Interviewer: The target is an HNH endonuclease, or one domain of it: MKSVIGVYLDNSDFFYHRARFLDAIEMIESGFKEYRLAHDDLEALQGNSVFTLQAKALCKSRIDIASKKIERGMSWLRTAEINMGQWYGENLENKRTFVNVENLKDY

The starting nanobody, numbered sequentially along its chain, is: QVQLVESGGGLVQAGGSLRLSCTASGYTLSRFIVAWYRQAPGKERELVAAILSDSATLYADSVKGRFTISRDNTKNTVSLQMDSLKPEDTAVYYCNAARYNPETNEYEDFWGQGTQVTVSS

Backbone model:
Amino acid sequence: MKSVIGVYLDNSDFFYHRARFLDAIEMIESGFKEYRLAHDDLEALQGNSVFTLQAKALCKSRIDIASKKIERGMSWLRTAEINMGQWYGENLENKRTFVNVENLKDY
Amino acid sequence: QVQLVESGGGLVQAGGSLRLSCTASGYTLSRFIVAWYRQAPGKERELVAAILSDSATLYADSVKGRFTISRDNTKNTVSLQMDSLKPEDTAVYYCNAARYNPETNEYEDFWGQGTQVTVSS
């Protein structure tokens, strides 16, 4: 009884933490997409009218929100890596930094 | 050649409503800042409302609470719902679409031909 339950619970823990890892990746990707959209809008805004300055302020706020979303996602990713142990440890940290740069170029 | 087409203008009584639409041919509006401008006879063109690429909106003080800008990317359309119209809203309304293209490092800025809105007393 315990050994069967223990094996099933181990698989459940793995699938649970894998889901959290995938959720973190999605959050990071969404954050970079939002960052890029806000950055491109900011670059498109020209001039110094009151309206333009208000629009620029909104874009800067969107950039800040996106940056915080990415940071939260990276924190969740690190937590999920630790909980999945050896399988996702050192290699995911190294690839995560490189992959983020590559993925953003397509947005 | 890329063109923006405005539609939905016309004559309406004060207190009435109109819905303007701006549709692009030859490209998608999803990454553009889209704005409505208006120009009354003898006046300078003024910004009325804008919608950013994430659908955040901005309005001129004179139209807040009465006008609503919206984006429908599935129809490649930006609309301006104009409620509680006043005679001072009479103008030619223009659609403008602008974006920064990071691939070409160029600004893209397109204008429609304009649609007349006339609000009678």

Designer: All the structures and outcomes here are computed, not measured.

Interviewer: Does Leu58→Pro/Arg99→Lys damage the interface?

Designer: Yes, predicted binding suffers, and the mutant has no reliable placement. The binder's Leu58, in CDR2, had rested against the target's Phe51, Gln54, Ala55 and Leu58, while Arg99 in CDR3 only grazed target Ala44. Proline could shrink that hydrophobic contact and distort the backbone, though the two changes aren't separated.

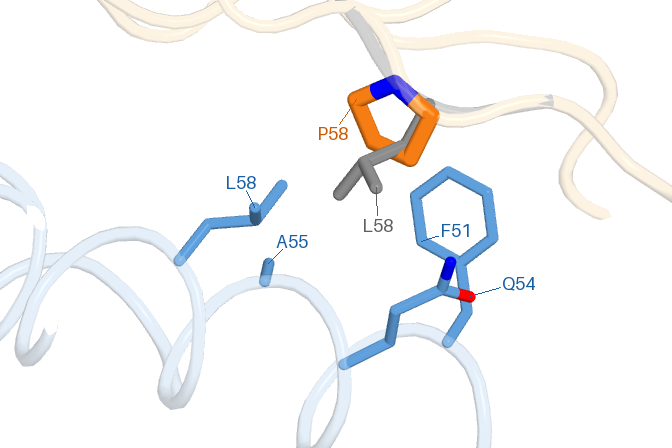
Leu58→Pro on the earlier pose near target Phe51, Gln54, Ala55 and Leu58, with the old side chain gray, the new orange and target residues blue. Throughout, dashed lines are the polar contacts of just the one model drawn; the discussion ignores those that don't recur across predictions.

Interviewer: How is binding affected by Arg31→Trp/Leu52→Tyr?

Designer: Negatively, in the prediction, with no dependable binding geometry. Arg31 in CDR1 had brushed target Leu37 and Asp41, and Leu52 in CDR2 sat loosely by target Asp41, Ala55, Leu58, Cys59 and Arg62. Such light contacts don't explain the loss.

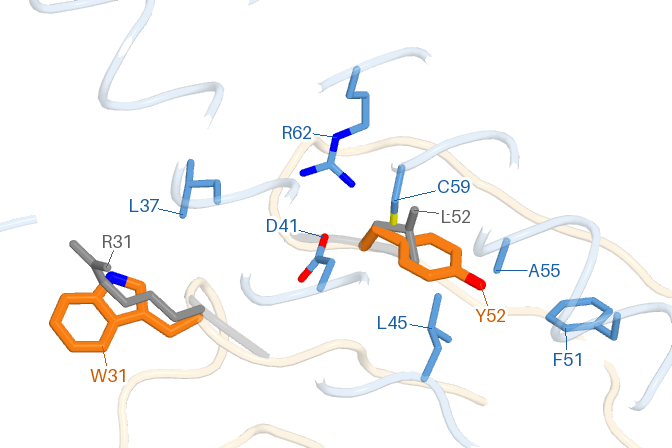
Arg31→Trp/Leu52→Tyr on the earlier pose near target Leu37, Asp41, Ala55 and Cys59.

Interviewer: Does Ser53→Asn/Tyr107→Trp strengthen the binder's hold?

Designer: No, it is predicted to weaken, and the docking becomes uncertain. Ser53 in CDR2 had hydrogen-bonded to target Asp41 and Arg62. Tyr107 in CDR3 bonded to the backbone of target Glu43 and lay against Ala44 and Gln46. Hydrogen bonds need precise geometry, which either larger replacement might upset.

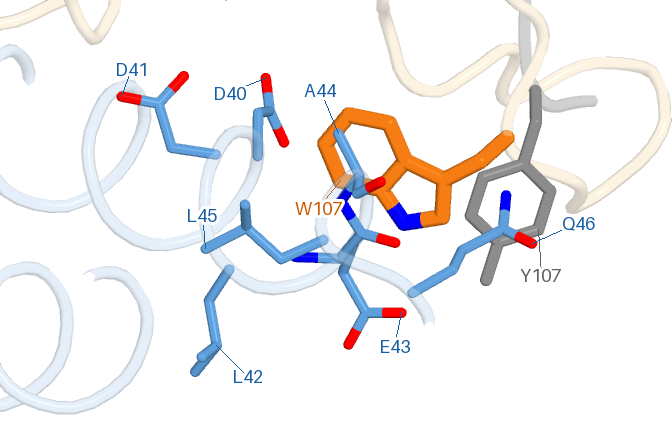
Tyr107→Trp on the earlier pose near target Glu43, Ala44 and Gln46.

Interviewer: Does Ile33→Lys/Leu52→Glu make it bind better?

Designer: No, it is expected to bind worse, and no convincing complex emerges. Ile33 in CDR1 had nestled against target Asp41 and Leu45. Both changes put charges where hydrophobic side chains faced partly nonpolar surface, and burying charge is usually costly.

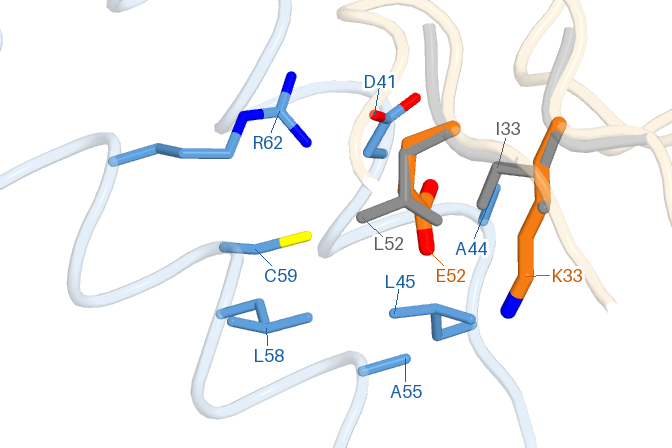
Ile33→Lys/Leu52→Glu on the earlier pose near target Asp41, Leu45, Ala55 and Leu58.

Interviewer: Is Asp54→Gly/Arg99→Ser worse than the best design so far?

Designer: No, they're predicted to be comparable, so we stay with the starting design. Glycine gives up the salt bridge between CDR2's Asp54 and target Arg62, but also removes a negative charge close to target Asp41. Those effects may cancel. Ser99 still just skims target Ala44, and Ser53 gains a hydrogen bond to the backbone of target Leu37.

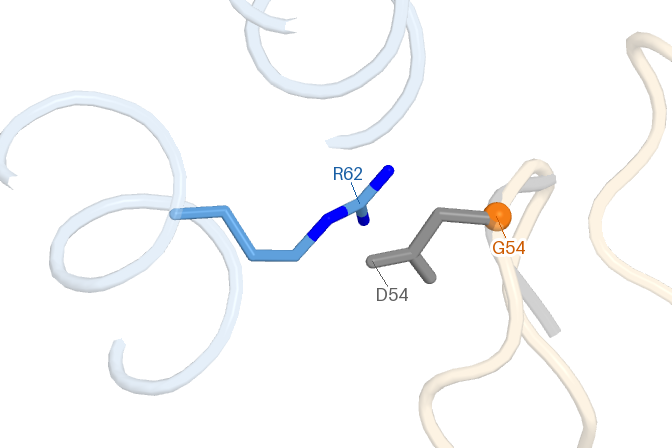
Asp54→Gly beside target Arg62.

Interviewer: Would Arg31→Tyr/Tyr107→His harm the interface?

Designer: No, it likely benefits binding, and this becomes the best design so far. Tyr31 settles against target Leu37, which arginine hardly reached. His107 keeps the bond to target Glu43's backbone and adds one to Gln46, so a smaller polar ring seems to suit this spot. Leu52 also moves snugly against target Leu58. Either change could be responsible.

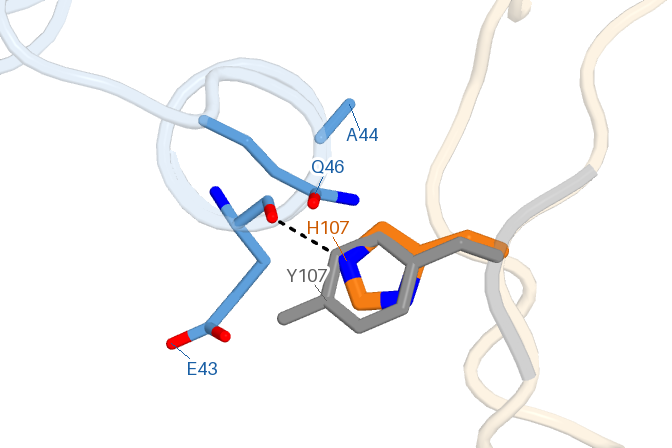
Tyr107→His beside target Glu43, Ala44 and Gln46.

Interviewer: What does Tyr31→Arg/Leu52→Phe do to binding?

Designer: The predicted effect is positive, and both changes are kept. Where leucine leaned only on target Leu58, Phe52 spreads across Asp41, Ala55, Leu58 and Cys59. Restoring Arg31 sacrifices the contact with target Leu37, and His107 loses its bond to Gln46. The ring plausibly outweighs those losses by filling space between two helical segments.

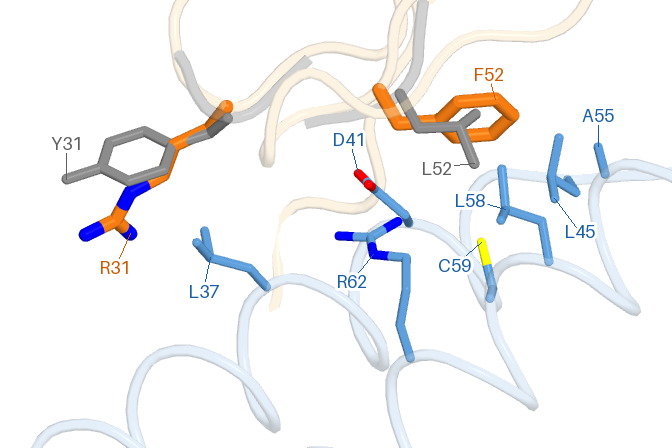
Tyr31→Arg/Leu52→Phe near target Leu37, Asp41, Ala55, Leu58 and Cys59.

Interviewer: Does Ala56→Ser tighten the grip?

Designer: Yes, modelled binding strengthens, and the serine is carried forward. Ala56 in CDR2 had pressed against target Leu58, whereas serine makes only glancing contact with that residue and Arg62. The contacts don't account for the gain.

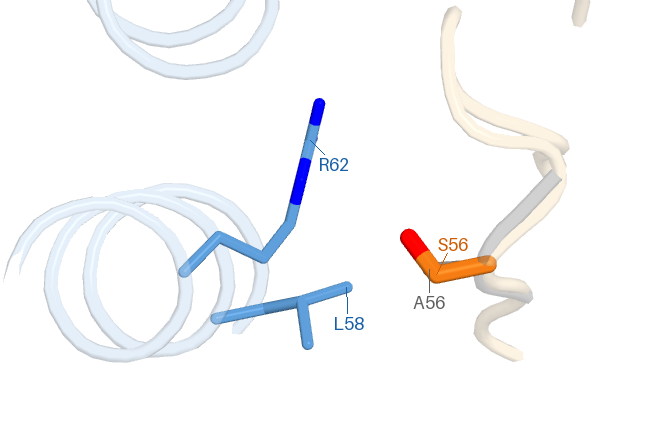
Ala56→Ser beside target Leu58 and Arg62.

Interviewer: Does Asp54→Trp/His107→Tyr improve binding?

Designer: No, predicted binding drops. Trp54 covers target Ala38, Asp41, Leu58, Cys59 and Arg62, but the salt bridge goes. Ser53 trades its bond to target Arg62 for one to Leu37's backbone, and Tyr107 lacks histidine's bond to target Glu43. The extra surface apparently doesn't repay the polar losses.

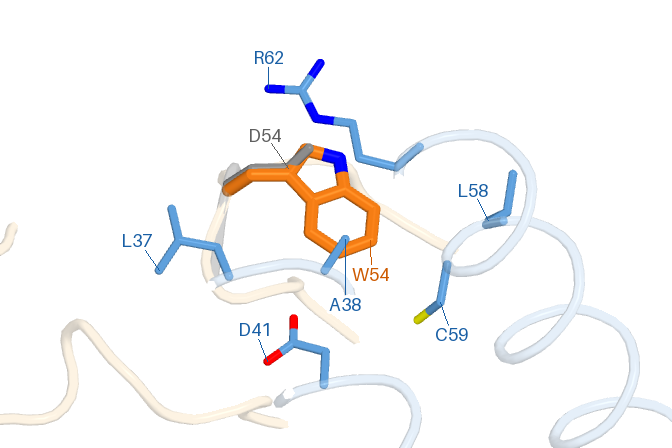
Asp54→Trp near target Ala38, Asp41, Leu58, Cys59 and Arg62.

Interviewer: Is the Ala98→Phe/Asp109→Asn mutant worse than the best design so far?

Designer: No, it's predicted to be better, and we keep both CDR3 changes. Ala98 scarcely reached target Ala44, while Phe98 lies against Ala44 and Leu45. His107 also regains its bond to target Gln46. Position 109 makes no consistent contact either way, but losing a negative charge might help against this acidic stretch, so the ring can't take sole credit.

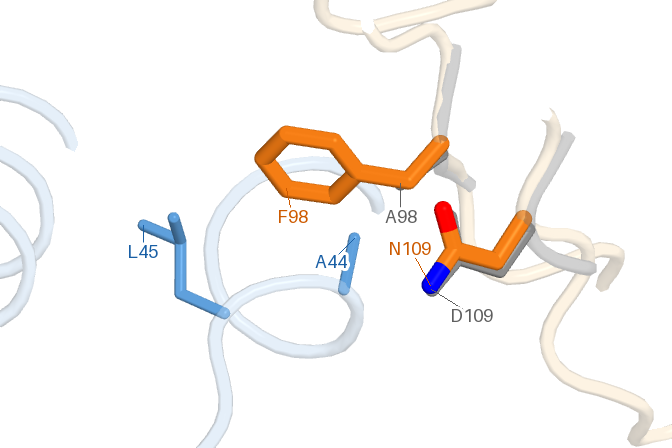
Ala98→Phe/Asp109→Asn with target Ala44 and Leu45.

Interviewer: Does Ser53→Val/Arg99→Trp hurt the interface?

Designer: Yes, binding likely suffers badly, with no trustworthy docking left. Valine lacks the hydroxyl that suits serine to target Asp41 and Arg62. Tryptophan also adds a bulky ring where Arg99 merely brushed target Ala44, and either could matter.

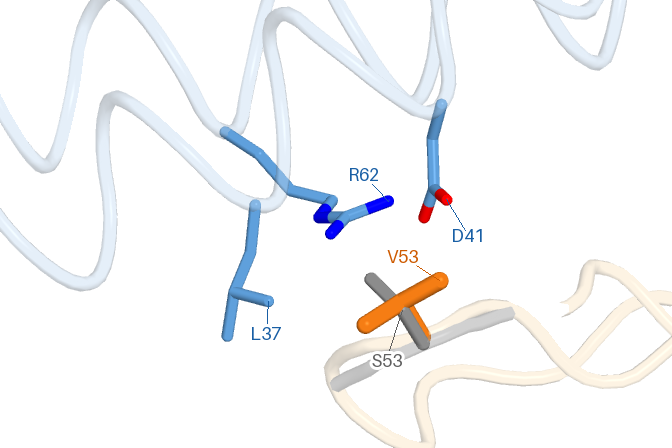
Ser53→Val on the earlier pose near target Leu37, Asp41 and Arg62.

Interviewer: How does binding respond to Ile33→Arg/Thr57→Phe?

Designer: Very negatively, by prediction, and the binder's position is unresolved. Thr57 in CDR2 had only skimmed target Leu58. Arginine might seem a partner for target Asp41, but Ile33 also covered Leu45, and a long charged chain may not fit there.

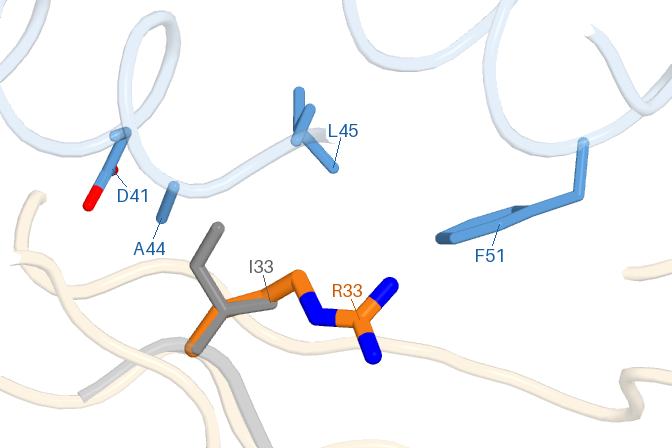
Ile33→Arg on the earlier pose near target Asp41, Ala44 and Leu45.

Interviewer: Does Ser53→Tyr/Leu58→Tyr give a firmer hold?

Designer: No, the expected hold is far weaker, without a credible arrangement. The large rings could disrupt both Ser53's bonds to target Asp41 and Arg62 and the binder's Leu58 contact with target Phe51, Gln54 and Ala55.

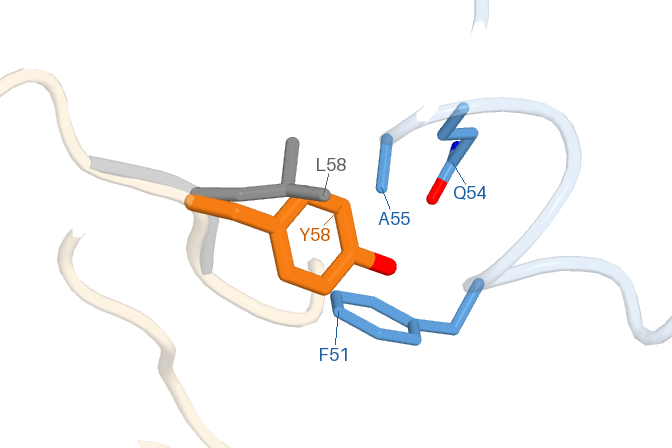
Leu58→Tyr on the earlier pose near target Phe51, Gln54 and Ala55.

Interviewer: Does Pro102→Tyr raise binding?

Designer: No, predicted binding stays about the same, so CDR3 keeps its proline. Pro102 rests on target Asp40, and tyrosine adds a hydrogen bond there and reaches Glu43. However, Ser53 loses its bond to target Arg62, His107 its bond to Gln46, and Tyr100 its contact with Ala44. The local gain seems to be offset elsewhere.

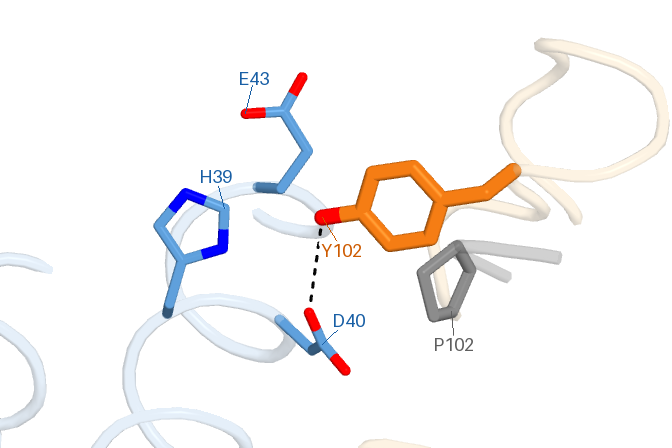
Pro102→Tyr beside target His39, Asp40 and Glu43.

Interviewer: Is Phe52→Ile worse than the best design so far?

Designer: Yes, it's predicted to be worse. Isoleucine still meets target Asp41, Ala55 and Leu58 but no longer Cys59, and Ser53's backbone bond to Asp41 disappears. Asp54 moves away from target Asp41's like charge, evidently without compensating. This single change suggests the ring both fills space and positions the loop.

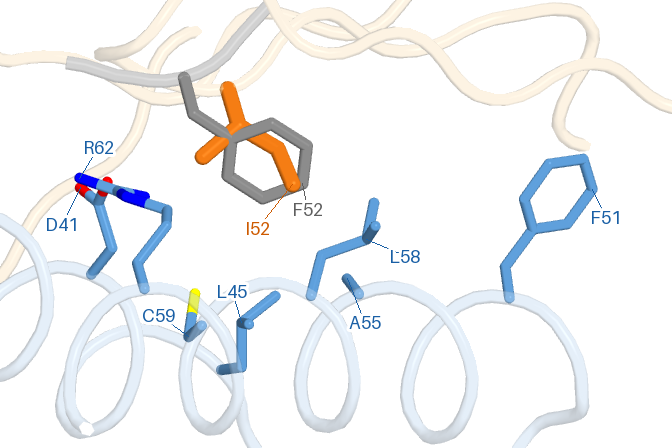
Phe52→Ile near target Asp41, Ala55, Leu58 and Cys59.

Interviewer: Would Phe52→Gly damage the interface?

Designer: Yes, binding likely suffers greatly. The binder adopts a different pose, where Gly52 only grazes target Phe32. Removing the side chain probably takes away an anchor and loosens CDR2.

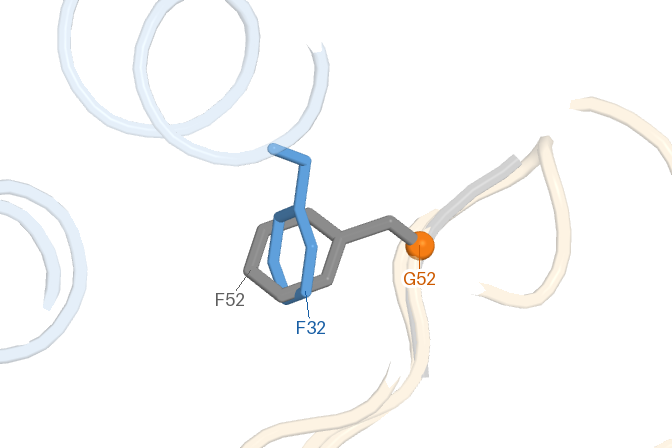
Phe52→Gly near target Phe32, with the old binder laid onto the new pose.

Interviewer: How is binding affected by Ile33→Thr/Leu58→Tyr?

Designer: The prediction is strongly negative, and no placement is reliable. Threonine offers target Leu45 less hydrophobic surface than isoleucine did, while tyrosine may crowd target Phe51, Gln54 and Ala55. Both mutants containing Tyr58 fare far worse, though neither isolates it.

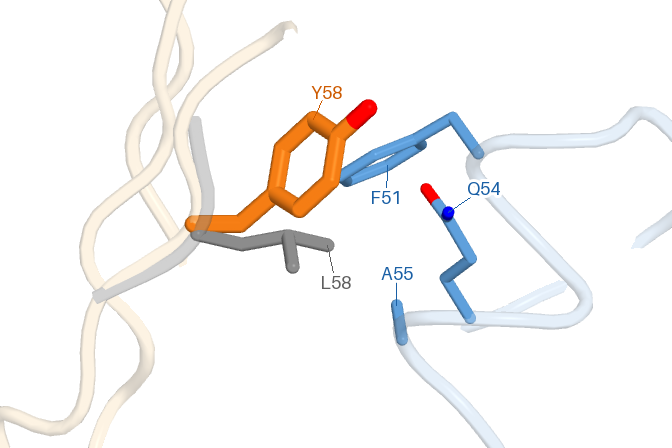
Leu58→Tyr overlaid on the earlier pose beside target Phe51, Gln54 and Ala55.

Interviewer: Does Leu58→Ile/Tyr100→Phe strengthen the hold?

Designer: No, predicted binding stays roughly where it was, and neither change is kept. Ile58 retains leucine's contacts and also reaches target Leu58. Phe100 in CDR3 lies against target Glu43 and Ala44 as tyrosine did, suggesting the hydroxyl is dispensable.

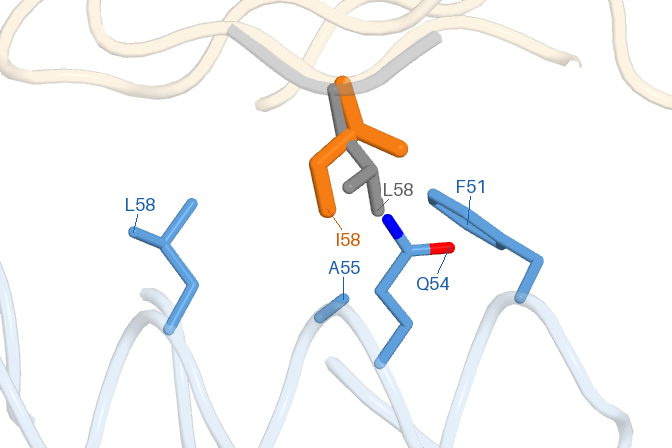
Leu58→Ile beside target Phe51, Gln54, Ala55 and Leu58.

Interviewer: Which design comes out best overall?

Designer: The one carrying Leu52→Phe/Ala56→Ser/Ala98→Phe/Tyr107→His/Asp109→Asn. It is predicted to bind far better than the start, with moderate confidence in its interface: QVQLVESGGGLVQAGGSLRLSCTASGYTLSRFIVAWYRQAPGKERELVAAIFSDSSTLYADSVKGRFTISRDNTKNTVSLQMDSLKPEDTAVYYCNAFRYNPETNEHENFWGQGTQVTVSS

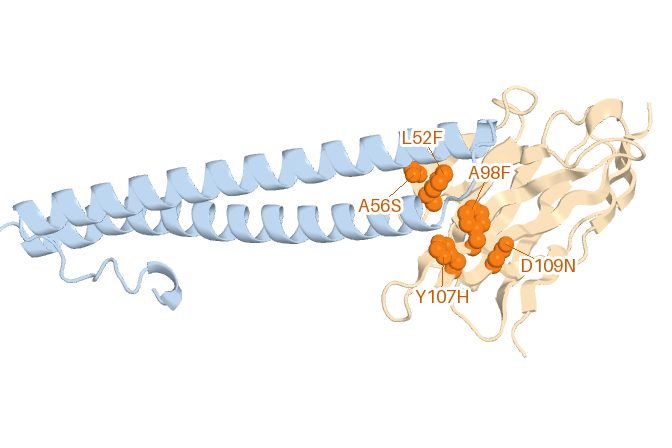
The final complex, with the target pale blue, the binder pale orange and side chains that differ from the start as orange spheres.

Interviewer: What does this target want from a binder?

Designer: The predictions favor hydrophobic coverage supported by well-placed hydrogen bonds. Binder position 52 has the clearest preference, a phenylalanine spanning target Asp41, Ala55, Leu58 and Cys59. Ile33 and Phe98 cover target Leu45. Leucine or isoleucine at 58 meets target Phe51, alongside the binder's Ala50 and framework Leu47, and an aromatic ring at 100 lies over target Glu43 and Ala44.

For polar contacts, they favor a small serine at 53 for target Asp41 and Arg62, and histidine at 107 for Glu43's backbone and Gln46. Serine at 56 helps for unclear reasons, while Asp54's salt bridge appears expendable.

They argue against shrinking Phe52 and, less firmly because those changes came in pairs, against charged or polar residues at 33, larger ones at 53, and proline or tyrosine at 58. Added contact seems to help little when it costs hydrogen bonds elsewhere.